# Tuning a helical minibinder against dUTP diphosphatase

The target is dUTP diphosphatase from Methylobacteriaceae: MRVGLRILDPRLSGWGFPRWGSPGSAGLDLHACLDAPLLLAPQAPPVLIPAGLSVRIGNPDWCGLVYPRSGRGHRDGLVLGNGTGVIDADYEGPLLISAWNRNPAGAPIGIEPGERIAQIVFTRIVRPDFELIEEPVADEGDGVGRRGQGGFGSTGSR

The starting design is an 87-residue minibinder: SEEAEEEFEEALEMYENLLEKVLEHSEERAEEIIEEAENSPDPDSEEVQREFERRMRRLFRHAIVNLEQLSIWFENELEQIERQSQQ

Folding the sequences together gives this model.
Amino acid sequence: MRVGLRILDPRLSGWGFPRWGSPGSAGLDLHACLDAPLLLAPQAPPVLIPAGLSVRIGNPDWCGLVYPRSGRGHRDGLVLGNGTGVIDADYEGPLLISAWNRNPAGAPIGIEPGERIAQIVFTRIVRPDFELIEEPVADEGDGVGRRGQGGFGSTGSR
Amino acid sequence: SEEAEEEFEEALEMYENLLEKVLEHSEERAEEIIEEAENSPDPDSEEVQREFERRMRRLFRHAIVNLEQLSIWFENELEQIERQSQQ
């Protein structure tokens, strides 16, 4: 599997991008391509931060997934406003990180230029063919485990 | 109450300190952009002028985002202090 990489911010080279953190790393760290430090307040909307690159996946059996980093996410509450960023195989535009302060209160989080604030994982995917099913979903009393129909409790009716 | 007044003073001090840093960083970056444009081999060219304008506009937008974030934080702090003082 080969991914094309276009560097859009020349500072990435000086920050060591692209570099896997270890031989076993699943994710490639993404750097905040900022002009100056950025503040993220609790309860504020997320801010889009350029990652300074674009990718060419090309192969529809693959996608990129953008995740928070565990350290900043767990310790500081720096996560992604969109949960997970899905990079489709045909997207070649600039990669943007939706940075968000998940904390309910407290001081703003600071992000420095060049700091690693997210990661991207490239993974295989399957796009299934769908077969429409006309049979009704068993509701109320159907969640006796064996059929896998008890999602988040009883399904509502429609 | 005396506790609410102390909390307000602490929040205001943090707001002022963070605001000062945001403005200071923005001013420093602006000075760098100006100097780089002035030290260009052909500072009057359309290319240099266009790049200068692009970089200054990007810096201005970045500063606005920081000020918005700081304002949201401070407003939320004041609201929390007010709610606690009503209990």
């Amino acid at each position: 599997m080969r991914v094309g990489l276009r560097i859009l911010d020349p500072r990435l080279s000086g920050w060591g991008f692209p570099r896997w953190g270890s031989p076993g790393s699943a994710g490639l760290d993404l750097h905040a391509c900022l002009d100056a430090p950025l503040l993220l307040a609790p309860q504020a909307p997320p801010v889009l931060i350029p990652a300074g690159l674009s990718v060419r996946i090309g192969n529809p059996d693959w996608c990129g997934l953008v995740y928070p980093r565990s350290g900043r996410g767990h310790r500081d509450g720096l996560v992604l406003g969109n949960g997970t960023g899905v990079i489709d195989a045909d997207y070649e535009g600039p990669l943007l990180i939706s940075a968000w302060n998940r904390n309910p209160a407290g001081a703003p989080i600071g992000i420095e230029p060049g700091e690693r604030i997210a990661q991207i994982v490239f993974t295989r995917i399957v796009r299934p063919d769908f077969e429409l099913i006309e049979e009704p979903v068993a509701d109320e009393g159907d969640g006796v485990g064996r059929r896998g129909q008890g999602g988040f409790g009883s399904t509502g009716s429609r | 109450s005396e506790e609410a007044e102390e909390e307000f003073e602490e929040a205001l001090e943090m707001y002022e300190n963070l605001l000062e840093k945001v403005l200071e960083h923005s001013e420093e970056r602006a000075e760098e952009i100006i100097e780089e444009a002035e030290n260009s081999p052909d500072p009057d060219s359309e290319e240099v002028q266009r790049e200068f304008e692009r970089r200054m506009r990007r810096l201005f937008r970045h500063a606005i985002v920081n000020l918005e974030q700081l304002s949201i934080w401070f407003e939320n702090e004041l609201e929390q202090i007010e709610r606690q003082s009503q209990q």

The site consists mostly of loops and short strands. One stretch of the target runs from Leu34 to Val47, with Leu38, Leu39 and Leu40 in the middle, and a nearby loop contributes Gly106, Ala107 and Pro108. Two binder helices lie against this largely nonpolar surface, which also offers exposed backbone and the charged Asp35.

All structures and outcomes here come from computed predictions, not from measurements. Each trial starts from the best design so far, called the reference, and is compared with it.

## Trial 1: R58A+I72A

What happens when two side chains on the binder's second helix shrink to alanine? With R58A+I72A, computed binding goes down sharply. Binder Arg58 forms a salt bridge with target Asp35, while Ile72 rests against target Ala44. Ala58 has no lasting partner, and Ala72 only grazes Ala44. Binder Arg29 picks up a salt bridge to Asp35, apparently without making up the difference. Either change could be responsible, and neither is kept.

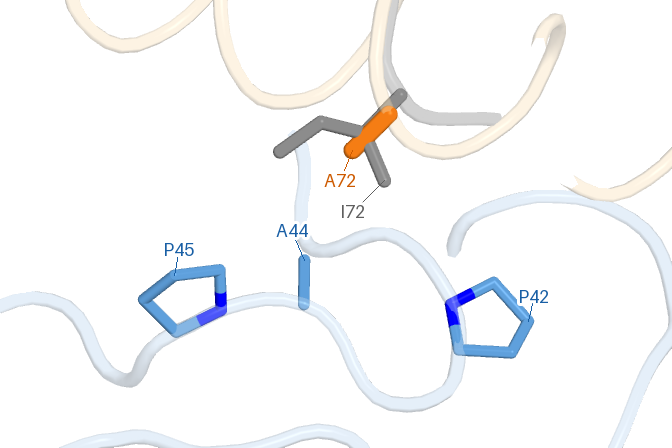
I72A beside target Pro42, Ala44 and Pro45, with the old side chain in gray, the new one in orange and target residues in blue. Here and below, any dashes link polar atoms that lie close in one sampled model; the discussion ignores those that don't recur across predictions.

## Trial 2: Q69Y

How does tyrosine fare in place of binder Gln69? Q69Y sends computed binding far down. The glutamine, on the second helix, lies against target Leu39 and Leu40 and hydrogen-bonds to the backbone of Ala41 and Pro45. The tyrosine variant cannot be placed reliably on the target, so there are no new contacts to read. A rigid ring may simply not fit where the slender amide does. Gln69 stays.

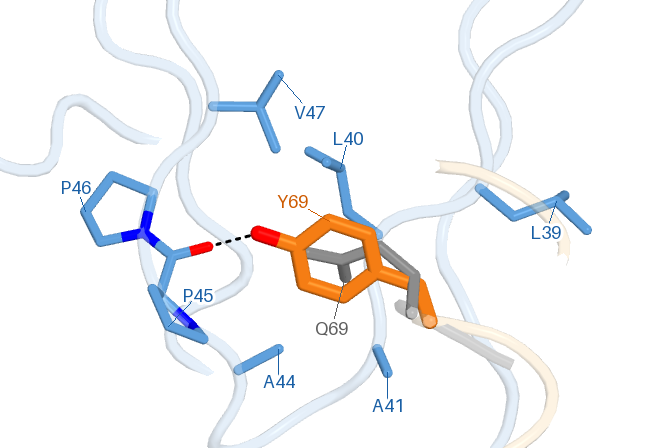
Q69Y among target residues including Leu39, Leu40, Ala41 and Pro45.

## Trial 3: V65A

What does trimming binder Val65, one helical turn away, do? Computed binding goes down with V65A. Valine meets target Val47, whereas alanine just brushes target Leu38, probably too short to fill the space. Elsewhere, binder Arg29 gains a salt bridge to target Asp35, and binder Arg58 comes close to the like charge of target Arg11. The reference keeps its valine.

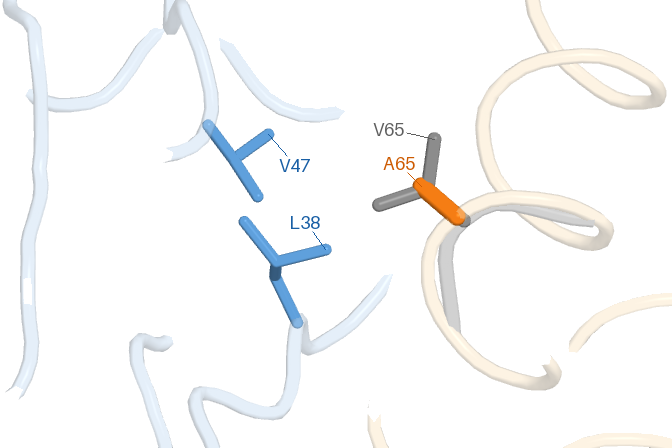
V65A with target Leu38 and Val47.

## Trial 4: V22N+H25M

How does the first helix respond to an asparagine and a methionine? V22N+H25M brings computed binding down. Binder Met25 sits against target Pro37 as histidine does, while Asn22 loses valine's faint touch on target Leu39. Binder Asn66 and Leu70 gain contact with that leucine. A polar amide may suit this greasy spot poorly, but the trial cannot separate the two changes, and both are dropped.

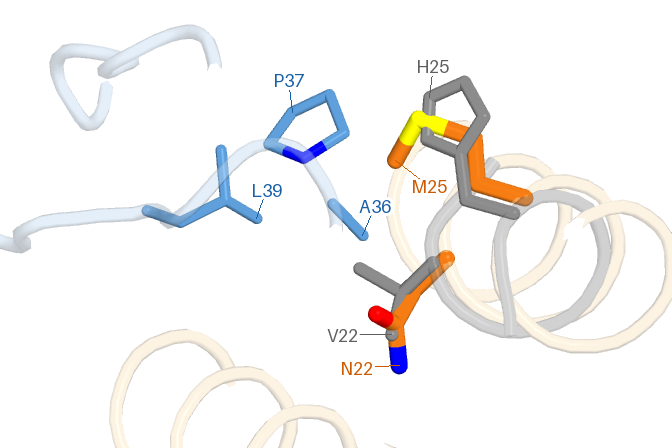
V22N+H25M near target Ala36, Pro37 and Leu39.

## Trial 5: I72R

What if binder Ile72 becomes a long, charged residue? Computed binding goes down steeply with I72R. Arginine retains the contact with target Ala44 and adds Pro45, so the contacts alone do not explain the drop. One possibility is that a charge is costly beside these nonpolar residues, which offer it no salt bridge. Ile72 remains.

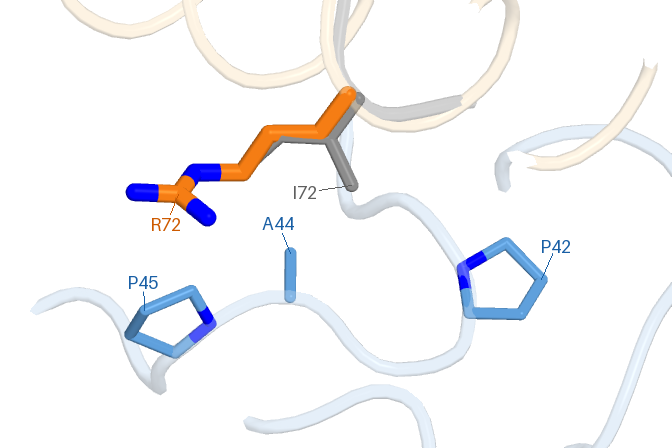
I72R next to target Pro42, Ala44 and Pro45.

## Trial 6: H62I

What comes of replacing binder His62 with a branched hydrocarbon? H62I leaves computed binding about level. From the second helix, histidine touches target Leu34, Ala36 and Leu38 and hydrogen-bonds to the backbone of Ala36 and Pro37. Isoleucine keeps only the nonpolar contacts with Leu34 and Ala36. Those hydrogen bonds may bring little net benefit, since polar groups must give up water to form them. The reference is unchanged.

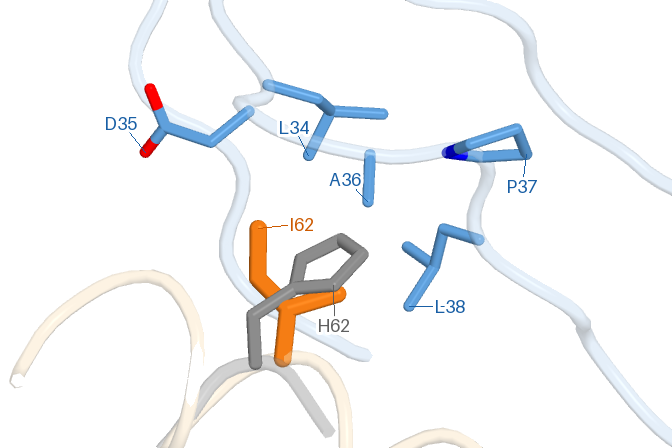
H62I along the target stretch from Leu34 to Leu38.

## Trial 7: H25A

What happens when binder His25 loses its ring? With H25A, computed binding goes up. Alanine still reaches target Pro37, and binder Val22 now settles against target Leu39. A plausible reading is that the smaller side chain lets the first helix sit more snugly. This design becomes the reference.

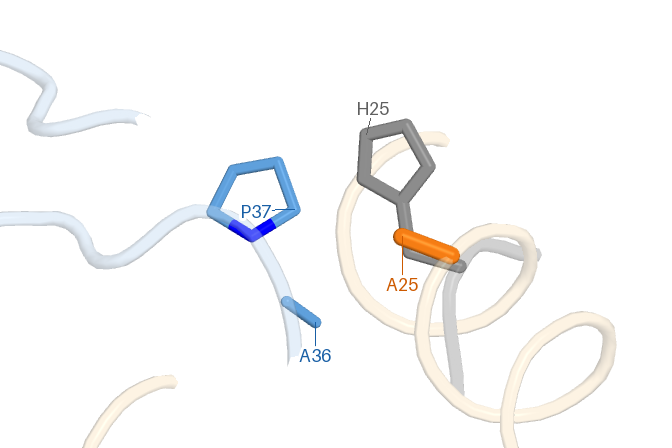
H25A opposite target Ala36 and Pro37.

## Trial 8: M14E

Does a negative charge at binder position 14 make a difference? Computed binding holds roughly steady with M14E. Methionine, on the first helix, touches target Ala107, while glutamate finds no consistent partner. That contact seems to contribute little. The reference retains Met14.

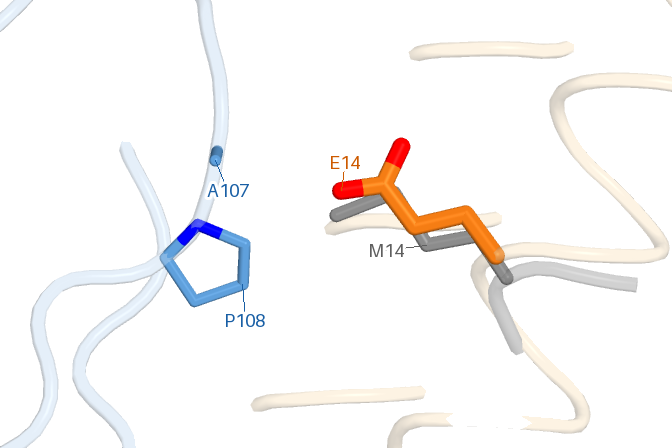
M14E near target Ala107 and Pro108.

## Trial 9: N66W+I72W

What do two tryptophans on the second helix do? N66W+I72W drives computed binding far down. Binder Asn66 touches target Leu38 and hydrogen-bonds to the backbone of Pro37 and Leu39. Trp66 touches both leucines but loses the Leu39 bond. Binder Trp72 spreads beyond target Ala44 to Ala41, Gln43 and Pro45, and bonds to the Pro42 backbone. Meanwhile, binder Val22 loses its hold on target Leu39. The added bulk may disturb the fit despite the extra contacts, though neither change can be singled out. Both are discarded.

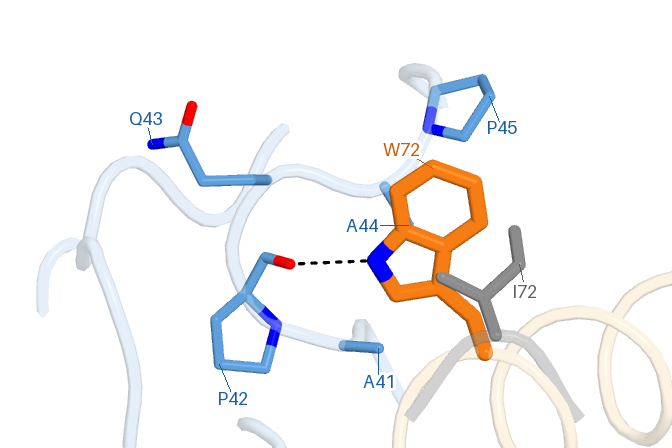
I72W against the target loop from Ala41 to Pro45.

## Trial 10: R29Y

How does an aromatic ring compare with binder Arg29 on the first helix? Computed binding goes down with R29Y. Arginine leans on target Asp35. Tyrosine touches Asp35, Ala36, Pro37 and Pro113, and binder Leu59 also comes against Asp35. The broader contact does not account for the result, but covering an aspartate while removing a nearby positive charge could be unfavorable. Arg29 stays.

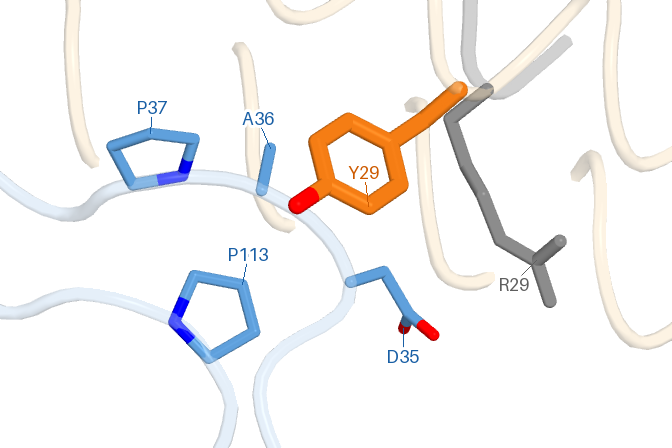
R29Y with target Asp35, Ala36, Pro37 and Pro113.

## Trial 11: E9R+W73F

What about a charge reversal on the first helix and a smaller ring on the second? E9R+W73F leaves computed binding much the same. Binder position 9 does not engage the target with either residue. Phe73 preserves tryptophan's contact with target Pro108 but lacks the ring NH to bond to the Gly106 backbone.

Binder Gln69 also loses its bond to target Pro45, while binder Asn76 gains one to the target's Pro42 backbone and binder Leu70 meets target Leu39. These gains and losses may cancel. Neither change is carried forward.

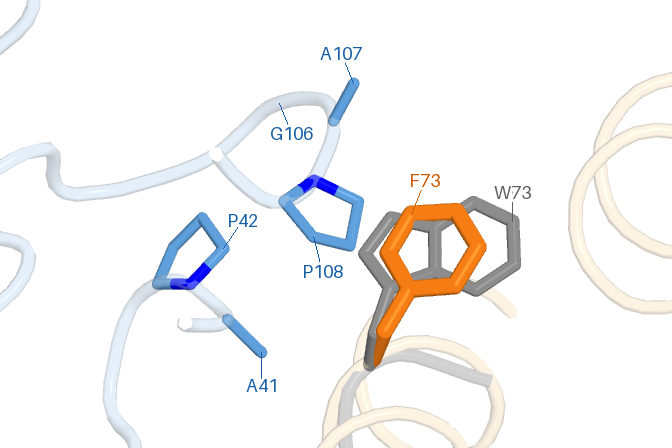
W73F between target Ala41 and Pro42 and the loop from Gly106 to Pro108.

## Trial 12: K21F+H62L

What follows from a new hydrophobic residue on each helix? Computed binding goes up with K21F+H62L. Binder Lys21 has no stable partner, whereas Phe21 lies against target Pro37, and aromatic rings often pair well with proline. Binder Leu62 keeps contact with target Ala36 and Leu38, giving up Leu34 and histidine's backbone bonds. Binder Leu70 also reaches target Leu39.

The level result for H62I makes Phe21 a tempting explanation, but leucine is not isoleucine, and neither change is tested alone. The pair joins H25A in the new reference.

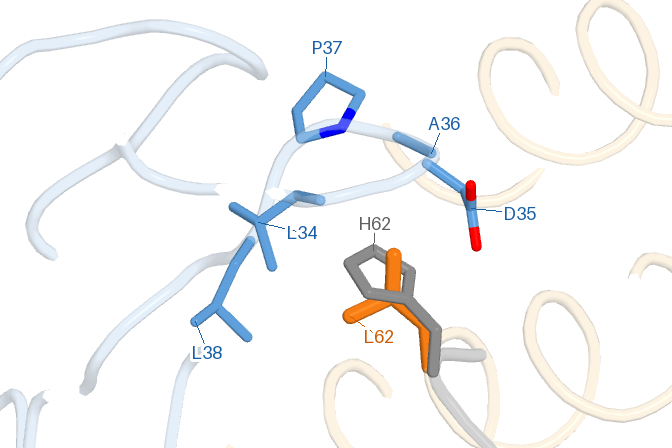
H62L beside target residues Leu34 through Leu38.

## Trial 13: V65Q+W73F

How does glutamine at binder position 65 combine with phenylalanine at 73? With V65Q+W73F, computed binding is essentially unchanged. Gln65 keeps valine's contact with target Val47 and adds Leu38. Taken with V65A, this suggests that reach matters more here than a purely nonpolar side chain. Phe73 again holds target Pro108 without the Gly106 bond, and binder Gln69 again loses its bond to target Pro45. The reference stands.

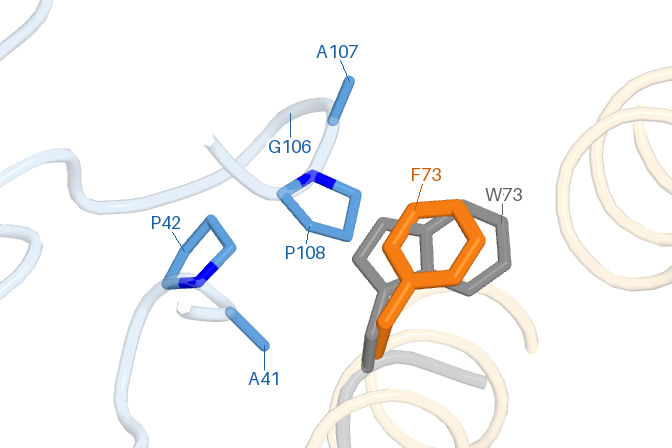
W73F with target Ala41, Pro42, Gly106, Ala107 and Pro108.

## Trial 14: W73F+N76T

And if that phenylalanine comes with a threonine one turn along the helix? Computed binding stays about where it is with W73F+N76T. Binder Asn76 skims target Pro42 and Gln43, while Thr76 makes firmer contact with Gln43. Phe73 remains on target Pro108, and the same bonds to target Gly106 and Pro45 disappear. Level results with different partner changes suggest that neither bond is essential. The pair is not adopted.

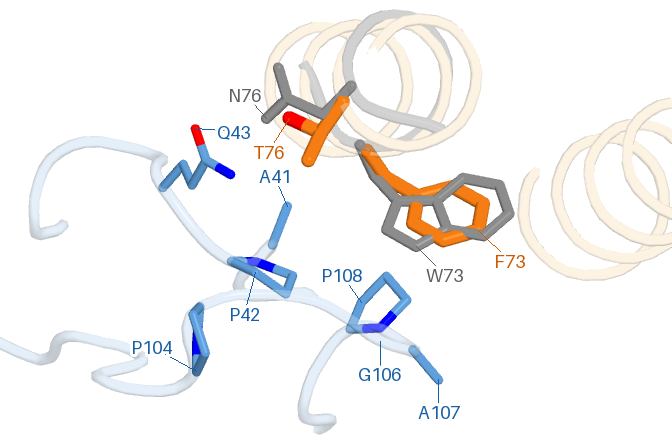
W73F+N76T near target residues including Pro42, Gln43, Gly106 and Pro108.

## Trial 15: Q69I

What does isoleucine do in place of binder Gln69? Q69I takes computed binding down by a wide margin. Isoleucine touches target Leu39 and Pro108, but loses Leu40 and cannot make glutamine's side-chain hydrogen bonds to Ala41 and Pro45.

The whole binder shifts. Its Phe21 meets target Leu39, Gly110 and Ile111, its Leu18 leaves target Leu39 and Pro108, and its Arg58 moves away from target Arg11. Gln69 appears to help hold the binder in register, and the reference keeps it.

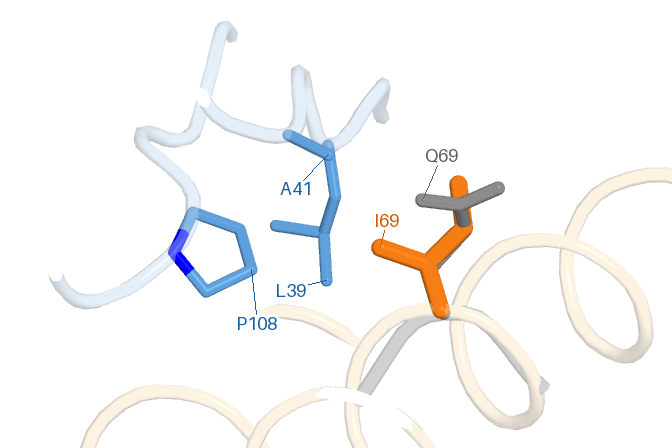
Q69I with target Leu39, Ala41 and Pro108, the old binder laid onto the new pose.

## The resulting design: K21F+H25A+H62L

The best design comes from trial 12, with computed binding up from the start and a confidently predicted interface.

Its sequence is: SEEAEEEFEEALEMYENLLEFVLEASEERAEEIIEEAENSPDPDSEEVQREFERRMRRLFRLAIVNLEQLSIWFENELEQIERQSQQ

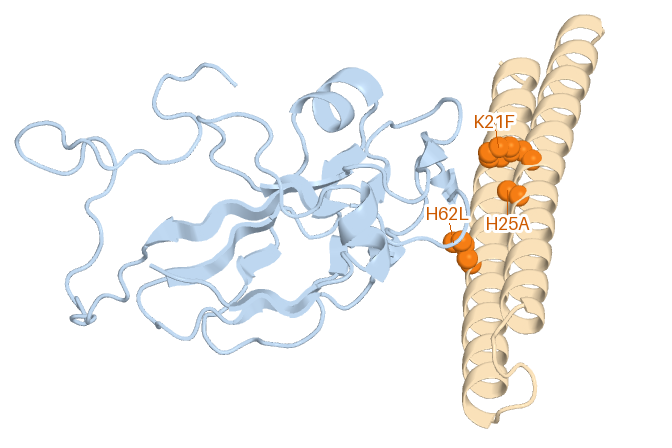
The whole final complex, with the target in pale blue, the binder in pale orange and side chains that differ from the start as orange spheres.

## What this target wants from a binder

The predictions favor a second helix that combines well-placed amides with moderately sized hydrophobic residues. Binder Gln69 is the clearest case, lying on target Leu39 and Leu40 while bonding to nearby backbone. Ile72 suits target Ala44, and binder position 65 needs enough length to reach target Val47. Binder Asn66 and Arg58 are sensible to retain for their backbone bonds and salt bridge, respectively, although each is only replaced alongside Ile72.

On the first helix, the predictions favor a small alanine at 25 facing target Pro37, arginine over tyrosine at 29 beside target Asp35, and phenylalanine at 21 when paired with Leu62 on the other helix. There is more freedom at binder position 14, at 62, where a hydrocarbon can replace histidine, and at 73, where either aromatic residue tried covers target Pro108.

The changes to avoid are tyrosine or isoleucine at 69, arginine at 72, alanine at 65, and the pairs R58A+I72A, V22N+H25M and N66W+I72W. On this surface, predicted binding seems to depend more on how well a side chain fits than on how much of the target it touches.